Researcher: The binder, a nanobody, covers a mostly strand-built surface on putative ripening-related protein 7, a seed-plant protein. That surface is rich in positive charge, with a few loop residues and one helical alanine. Numbering runs sequentially along each chain.

Target sequence: MTVNGFKRGEDGGGAASCDGRFHSDDDLIVALSSRWYAGGKRCGKAIRITAESGRTVRARVVDECDSKGGCRNNIVDSSRAVWKALGLHTDVGEVHITWSDA

Starting binder sequence: EVKLVESGGGLVQPGGSLRLSCAASGSISSLYIMGWYRQTPGKQRDLVADIFSDGNANYGDSVKGRFTISRDNTKNTVYLQMNSLKPEDTAVYYCYGQTRTAEEYWGQGTQVTVSS

Here is the predicted structure of the unmutated complex.
Amino acid sequence: MTVNGFKRGEDGGGAASCDGRFHSDDDLIVALSSRWYAGGKRCGKAIRITAESGRTVRARVVDECDSKGGCRNNIVDSSRAVWKALGLHTDVGEVHITWSDA
Amino acid sequence: EVKLVESGGGLVQPGGSLRLSCAASGSISSLYIMGWYRQTPGKQRDLVADIFSDGNANYGDSVKGRFTISRDNTKNTVYLQMNSLKPEDTAVYYCYGQTRTAEEYWGQGTQVTVSS
Repeated sequence: MTVNGFKRGEDGGGAASCDGRFHSDDDLIVALSSRWYAGGKRCGKAIRITAESGRTVRARVVDECDSKGGCRNNIVDSSRAVWKALGLHTDVGEVHITWSDA
Repeated sequence: EVKLVESGGGLVQPGGSLRLSCAASGSISSLYIMGWYRQTPGKQRDLVADIFSDGNANYGDSVKGRFTISRDNTKNTVYLQMNSLKPEDTAVYYCYGQTRTAEEYWGQGTQVTVSS
């Protein structure tokens, strides 16, 4: 799991692939690697993310972490709100998680 | 402390309709996700529908086109309109809620039975 900015002008790039909109970083939202994005089939759906601590959160899929933009095939790229909800500090940069469909 | 209270379950004939309600009570922060899960004996809880605080809704494949989820944020209440009910919709329906801080809440469940 990595950290992403979803607002206009942040490091997340353009508008979210699911809806063509920018989103608040206070929302529980994610971008998924292209394989898991599944051509938009997960758009608007929740995934359940589990940290190593055992803490869980449901977050909405709003974007694709595009392999053409350098995203690996195993990434959940999440808002700062998701990191905070899991008790994680974004300055760590990347952590291991598991996830499932909601 | 938040409590979820379901109502509106019962017995209905195939092709009939029911409306489920779930109200959040207690020391209320706004729920980010509200929704409905259902469970038959010996099986896991399955997502029926969920709805985000902005009104974005999702449905399980078996209920698409027959069920409609909605919410009233001023009452912290979620509704499930269930139309064209089938015997396979028979289950205990659980209300679900999650806060923006990932606190999860479950209702006690309400029985829905579809039988002639």

How does this first template hold the surface?

Modeller: In the model, all three binding loops take part. In CDR1, Tyr32 hydrogen-bonds to the backbone of target Leu28. In CDR2, Phe52 lies against target Ala46 and Arg60, Asp54 forms a salt bridge with target Arg60, and Asn58 reaches the backbone of target Gly44. In CDR3, Arg100 pairs with target Asp27, while Tyr96, Gln98 and Glu104 gather around target Arg58. All structures and outcomes here are computed, not measured, so whether any design really binds is unknown.

Researcher: Take N56D + Q98W + E104N, one substitution in CDR2 and two in CDR3. Were the binder to carry them, how would it fare against the target relative to the template?

Modeller: Likely much worse than the template, by prediction. In the template, Asn56 only grazes target Gly44 and Arg60. Gln98 hydrogen-bonds to the backbone of target Arg58 and rests against that residue, and Glu104 forms a salt bridge with it. The mutant has no reliable modelled placement, so its new contacts can't be read. Losing the negative charge of Glu104 may contribute, but the three substitutions came together and none can be singled out. The template stays as it was.

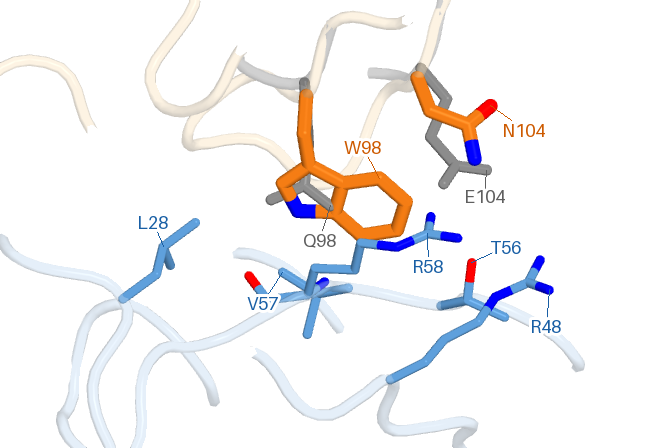
Q98W and E104N laid onto the template's pose, near target Leu28, Arg48, Thr56, Val57 and Arg58, with old side chains gray, new ones orange and target residues blue. Each close-up shows one of several predicted models, with close polar atoms joined by dashes; the description keeps to bonds found in a majority of the models.

Researcher: Now E104I alone, in CDR3. After this substitution, is the binding to the target going down?

Modeller: Yes, it goes down, and the predicted drop is large. Glu104 holds target Arg58 through a salt bridge; with isoleucine there, the model finds no pose it can trust. The likely reason is charge: isoleucine has none to offer an arginine. As the only substitution, it ties the loss to this position. The template is unchanged.

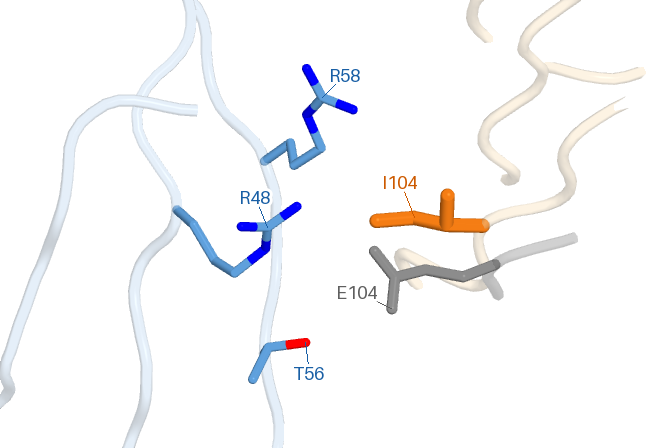
E104I beside target Arg48, Thr56 and Arg58.

Researcher: What happens to affinity for the target when I33G + N58T + T101H is introduced, one substitution in each CDR?

Modeller: Predicted affinity falls sharply. In the template, Ile33 lies against target Arg58, Asn58 hydrogen-bonds to the backbone of target Gly44 and covers target Lys45, and Thr101 just brushes target Ala85. None of the replacements can be placed with confidence. Threonine lacks asparagine's amide, which may matter at position 58, but this mutant can't separate the three effects. The template stands.

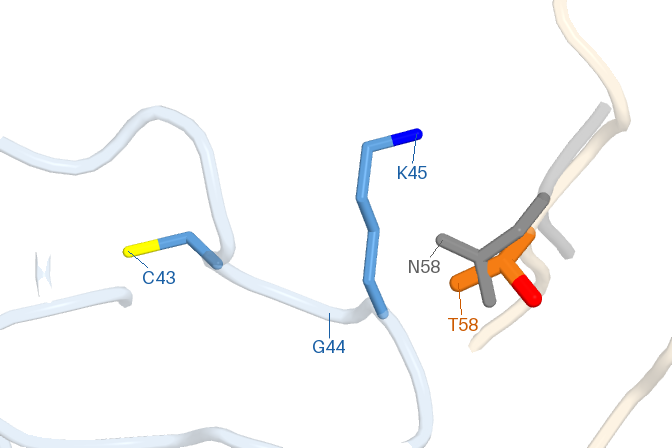
N58T near target Cys43, Gly44 and Lys45.

Researcher: Next is Y32R in CDR1. How would that mutant compare with the template?

Modeller: It is likely much worse, according to the model. Tyr32 hydrogen-bonds to the backbone of target Leu28 and rests against its side chain. With arginine, the predicted placement becomes unreliable. Arginine gives up the aromatic ring and its hydroxyl, and adds positive charge to a region that already has plenty, which probably explains the result. The template doesn't change.

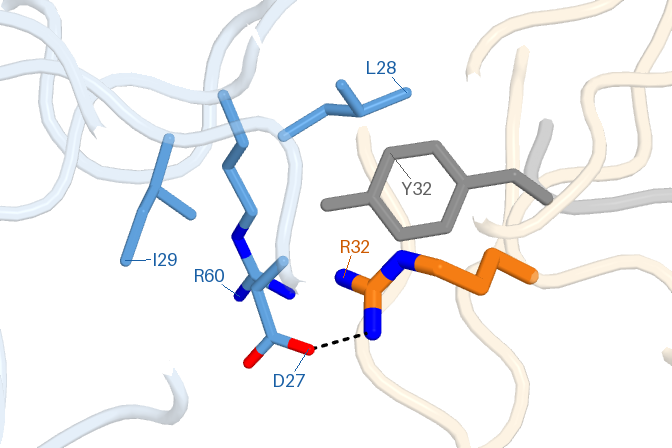
Y32R near target Asp27, Leu28, Ile29 and Arg60.

Researcher: And A102K, in CDR3: does binding to the target go down?

Modeller: Yes, the prediction has it going down a long way. The binder's Ala102 sits against target Val57, a small nonpolar contact. Lysine leaves the model without a dependable pose, perhaps because a long, charged chain suits that spot poorly. The template keeps its alanine.

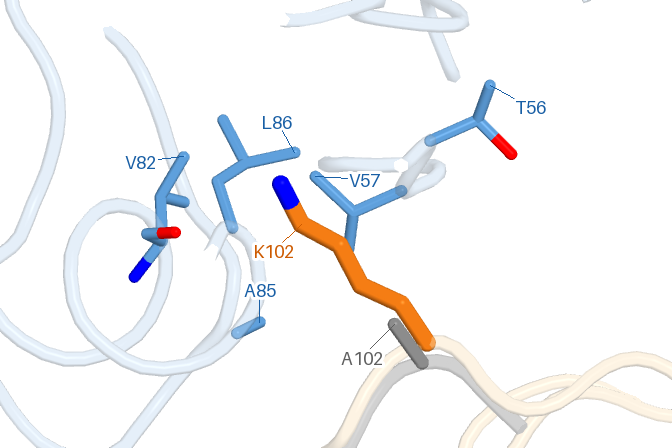
A102K laid onto the template's pose, near target Thr56, Val57, Val82, Ala85 and Leu86.

Researcher: What happens to affinity when N56L is introduced into CDR2?

Modeller: Predicted affinity rises. Asn56 made only slight contact with target Gly44 and Arg60, whereas Leu56 settles firmly against both. A nonpolar side chain probably gains more than a polar one from lying there. N56L is carried forward into the template.

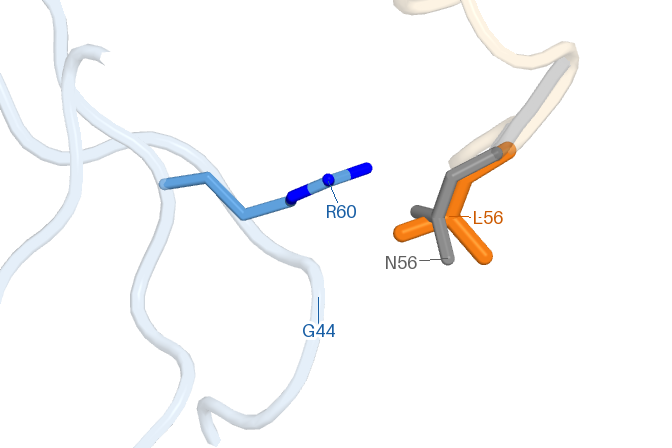
N56L against target Gly44 and Arg60.

Researcher: Were the binder to carry F52W + R100Y + T101L, the first in CDR2 and the others in CDR3, how would it fare against the new template?

Modeller: Likely much worse, by prediction. Phe52 covers target Ala46 and Arg60, Arg100 forms a salt bridge with target Asp27, and Thr101 makes slight contact with target Ala85. The mutant's pose is too uncertain to show what replaces them. The contacts don't reveal which substitution is responsible. The template still carries N56L alone.

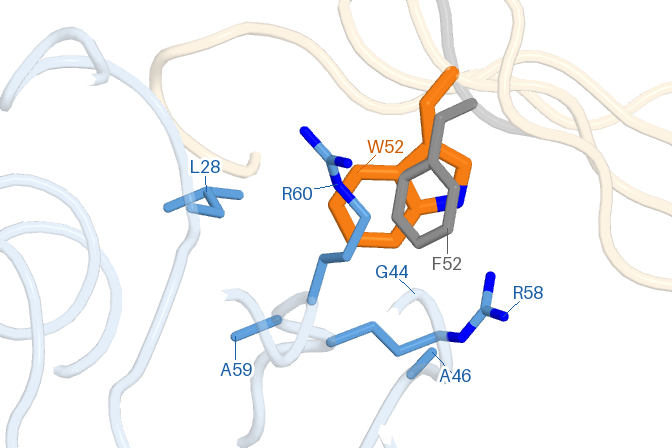
F52W near target Leu28, Gly44, Ala46, Arg58, Ala59 and Arg60.

Researcher: Back to position 58 in CDR2, with N58Y by itself. Is the binding going down?

Modeller: Yes, and the expected loss is large. Asn58 hydrogen-bonds to the backbone of target Gly44 and lies over target Lys45. Tyrosine yields no trustworthy pose. It is much bulkier and has no amide, so it probably can't stand in for asparagine. Here the effect belongs to position 58 alone. The template keeps Asn58.

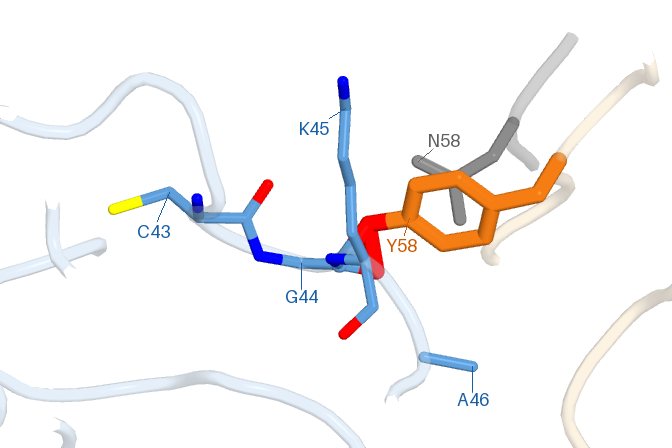
N58Y near target Cys43, Gly44, Lys45 and Ala46.

Researcher: What does Y32I in CDR1 do to affinity?

Modeller: Predicted affinity falls, though less drastically than with Y32R. Ile32 keeps no lasting contact with the target, so the hydrogen bond to the backbone of target Leu28 is gone. Phe52 also loses its contact with target Ala46. Isoleucine has no hydroxyl to make that bond, which is a probable cause. The template retains Tyr32.

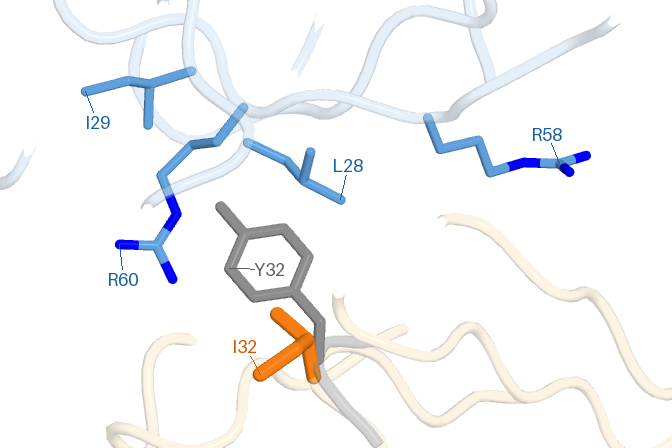
Y32I near target Leu28, Ile29, Arg58 and Arg60.

Researcher: Consider N58S + A102F + E104S, one substitution in CDR2 and two in CDR3. How would this mutant fare relative to the template?

Modeller: It is likely much worse in the prediction. The template's Asn58 bonds to the backbone of target Gly44, its Ala102 touches target Val57, and its Glu104 pairs with target Arg58. The mutant gives no settled pose. Uncharged serine can't replace the salt bridge, a plausible part of the loss, but the shares of the three remain unknown. The template is unchanged.

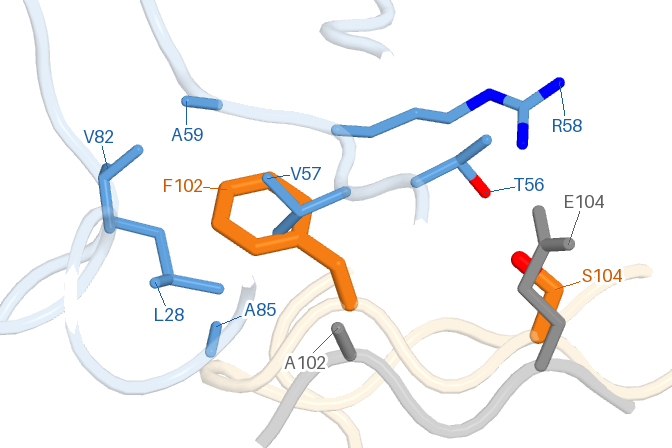
A102F and E104S laid onto the template's pose, near target Leu28, Thr56, Val57, Arg58, Ala59, Val82 and Ala85.

Researcher: With Q98Y alone in CDR3, does the binding go down?

Modeller: Yes, it is predicted to go down by a wide margin. Gln98 hydrogen-bonds to the backbone of target Arg58 and also lies against that residue. The model can't place the tyrosine mutant confidently. Tyrosine is larger and lacks glutamine's amide, which may be why it fails to substitute. The template keeps Gln98.

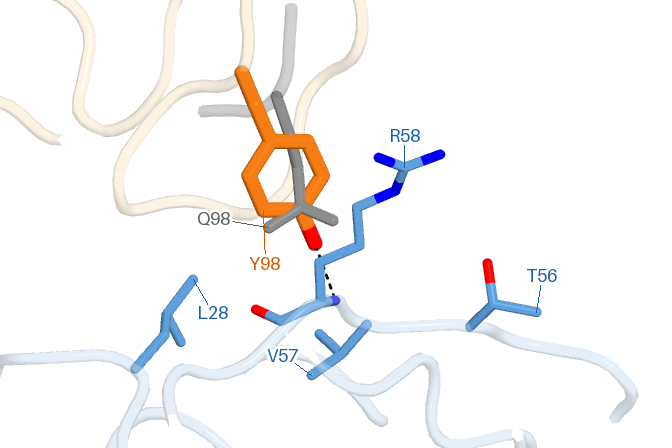
Q98Y near target Leu28, Thr56, Val57 and Arg58.

Researcher: What happens to affinity when R100E + A102G is introduced, both in CDR3?

Modeller: Predicted affinity rises. That is surprising from the direct contacts: Glu100 loses the salt bridge with target Asp27 and only skims target Leu28, while Gly102 makes light contact with target Leu28, Thr56, Val57 and Ala85. Glu104, however, adds a hydrogen bond to target Thr56. That gain may help, but the contacts don't fully explain the result or divide the credit. Both substitutions join N56L in the template.

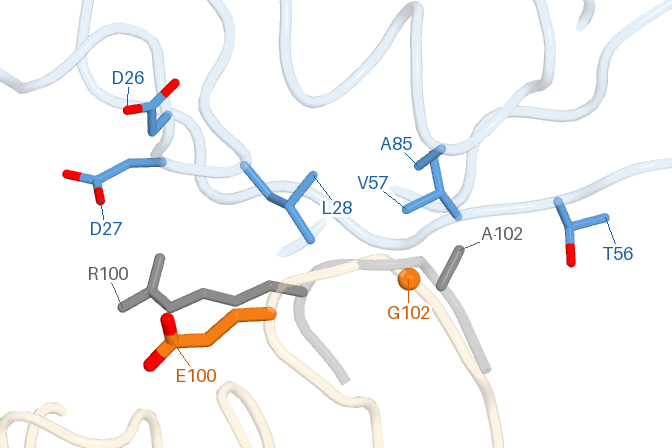
R100E and A102G near target Asp26, Asp27, Leu28, Thr56, Val57 and Ala85.

Researcher: Were the binder to carry Y32F + L56I + E100R, spread over the three CDRs, how would it compare with this template?

Modeller: Likely worse, by prediction. Phe32 still rests on target Leu28 but loses the hydrogen bond to its backbone. Ile56 only skims target Gly44 and Arg60, where Leu56 sat firmly. Arg100 regains the salt bridge with target Asp27, yet the mutant as a whole still falls behind. Phenylalanine's missing hydroxyl may contribute, though the substitutions aren't separated. The template keeps Tyr32, Leu56 and Glu100.

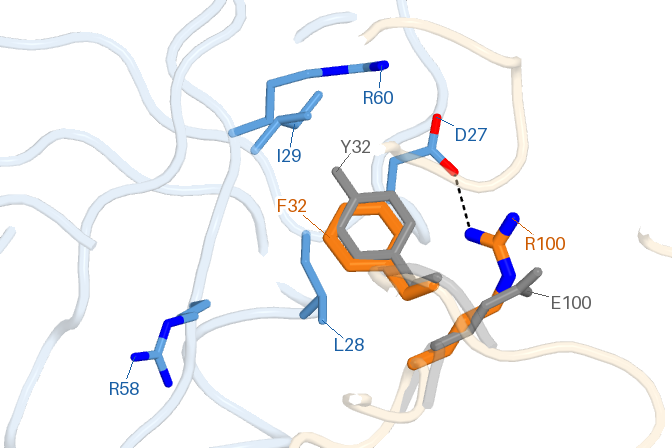
Y32F and E100R near target Asp27, Leu28, Ile29, Arg58 and Arg60.

Researcher: Then F52Y + Y96K + E104D, the first in CDR2 and the other two in CDR3: is the binding going down?

Modeller: Yes, the predicted fall is large. Phe52 covers target Ala46 and Arg60, Tyr96 hydrogen-bonds to target Arg58, and Glu104 holds both target Thr56 and Arg58. No reliable pose emerges for the mutant. Lys96 would set a positive charge near target Arg58, a likely source of repulsion, but the other two changes could matter as well. The template stands.

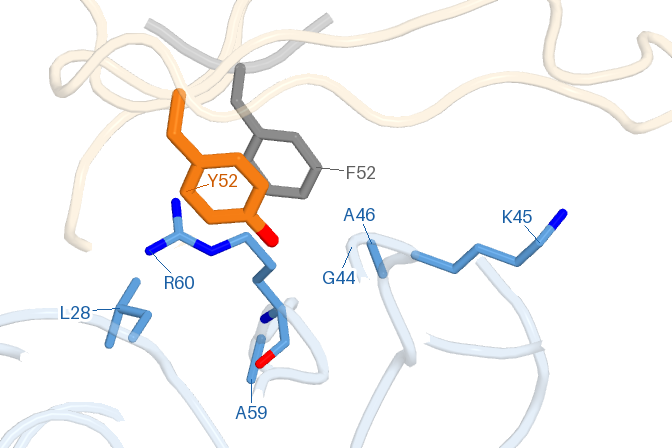
F52Y near target Leu28, Gly44, Lys45, Ala46, Ala59 and Arg60.

Researcher: What about affinity with L31F + Y96D + E100R, one substitution in CDR1 and two in CDR3?

Modeller: Predicted affinity rises. Asp96 replaces tyrosine's contacts with a salt bridge to target Arg58, and Arg100 restores the one to target Asp27. Position 31 has no lasting contact before or after. Elsewhere, Gln98 gains contact with target Val57 and Glu104 a salt bridge with target Arg48, while Ile33 loses target Arg58 and Glu104 loses its bond to target Thr56. Opposite charges probably favor the mutant, but no single substitution earns the credit. All three enter the template, alongside N56L and A102G.

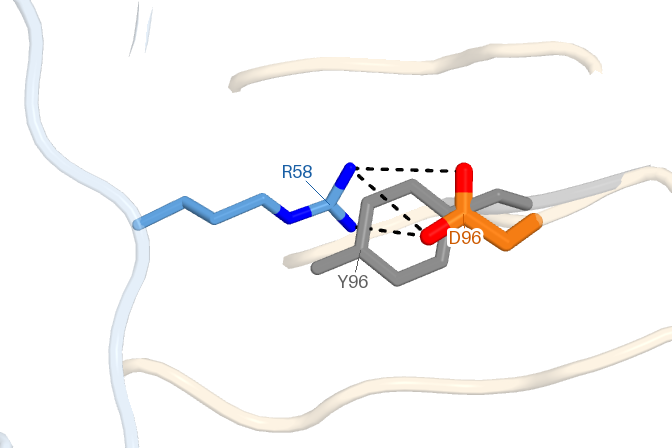
Y96D facing target Arg58.

Researcher: G102P changes CDR3 again. How would it fare relative to the template?

Modeller: Likely on par with it, by prediction. Gly102 makes only light contact with target Thr56, Val57 and Ala85; Pro102 sits more firmly against target Val57 and Ala85. The contacts don't explain why this brings no gain. The template keeps glycine.

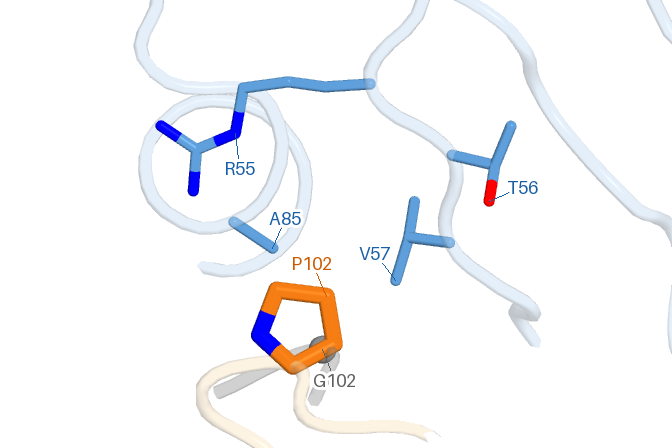
G102P near target Arg55, Thr56, Val57 and Ala85.

Researcher: With Y32L in CDR1, is the binding going down?

Modeller: Yes, the model expects it to go down. Leu32 still rests against target Leu28 but no longer hydrogen-bonds to its backbone, and Gln98 loses contact with target Val57. Leucine, a nonpolar residue, can't supply the missing polar contact, which probably costs the mutant. Tyr32 remains in the template.

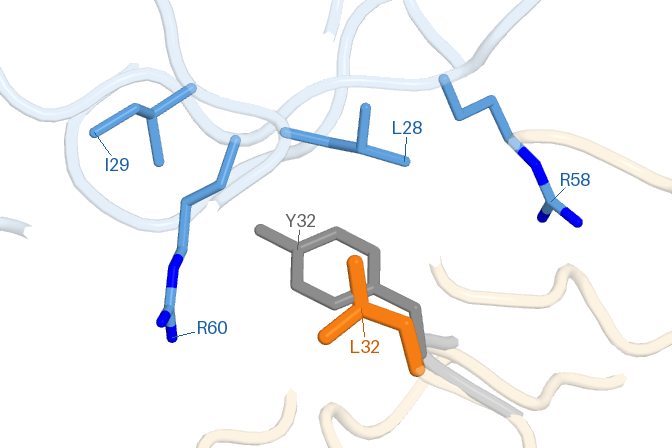
Y32L near target Leu28, Ile29, Arg58 and Arg60.

Researcher: What happens to affinity when L56M is introduced into CDR2?

Modeller: Predicted affinity falls. Met56 stays against target Gly44 but loses the contact Leu56 makes with target Arg60. That lost contact is the likeliest reason, since both side chains are nonpolar and similar in size. The template keeps Leu56.

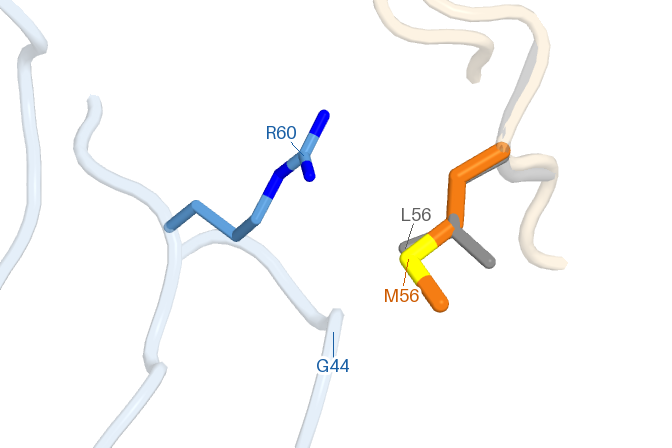
L56M near target Gly44 and Arg60.

Researcher: Which design is the overall best, and how does it differ from the start?

Modeller: It is the template formed when L31F + Y96D + E100R was accepted, and it is predicted to be far better than the start. It differs by L31F, N56L, Y96D and A102G; position 100 is arginine again.

Final binder sequence: EVKLVESGGGLVQPGGSLRLSCAASGSISSFYIMGWYRQTPGKQRDLVADIFSDGLANYGDSVKGRFTISRDNTKNTVYLQMNSLKPEDTAVYYCDGQTRTGEEYWGQGTQVTVSS

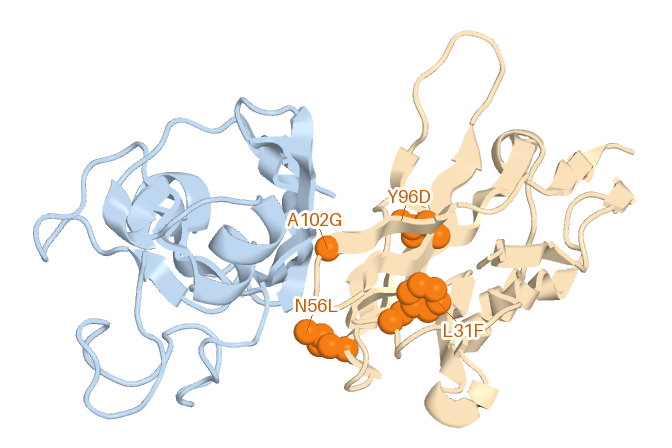
The whole final complex, with the target pale blue, the binder pale orange and the side chains that differ from the start shown as orange spheres.

Researcher: So what does this target want from a binder?

Modeller: The predictions favor negative charge facing its arginines. Glu104 pairs with target Arg48 and Arg58, and its loss alone is costly in the model. Asp96 also pairs with target Arg58, though its benefit was seen only in company. Asp54 bridges target Arg60 throughout but was never varied.

Position 32 calls for tyrosine, with both its ring and its hydroxyl: arginine, isoleucine and leucine each do worse alone, and phenylalanine does worse in company. Asn58 and Gln98 should keep their amides, which reach the backbone of target Gly44 and Arg58; tyrosine fails at either position. Leucine suits position 56, ahead of asparagine and methionine, and probably isoleucine.

Researcher: And the less certain positions?

Modeller: Position 102 seems to want something small and uncharged. Glycine and proline come out level, and lysine is poor. Phe52 is best left alone, although its replacements were tried only in mixed mutants. Arg100 pairs with target Asp27 in the best design, but an earlier gain came without that pair, so its value is unsettled. So is that of Phe31, which has no lasting contact.

What the predictions advise against is positive charge near the target's arginines, bulk at positions 58 and 98, and trading away Glu104.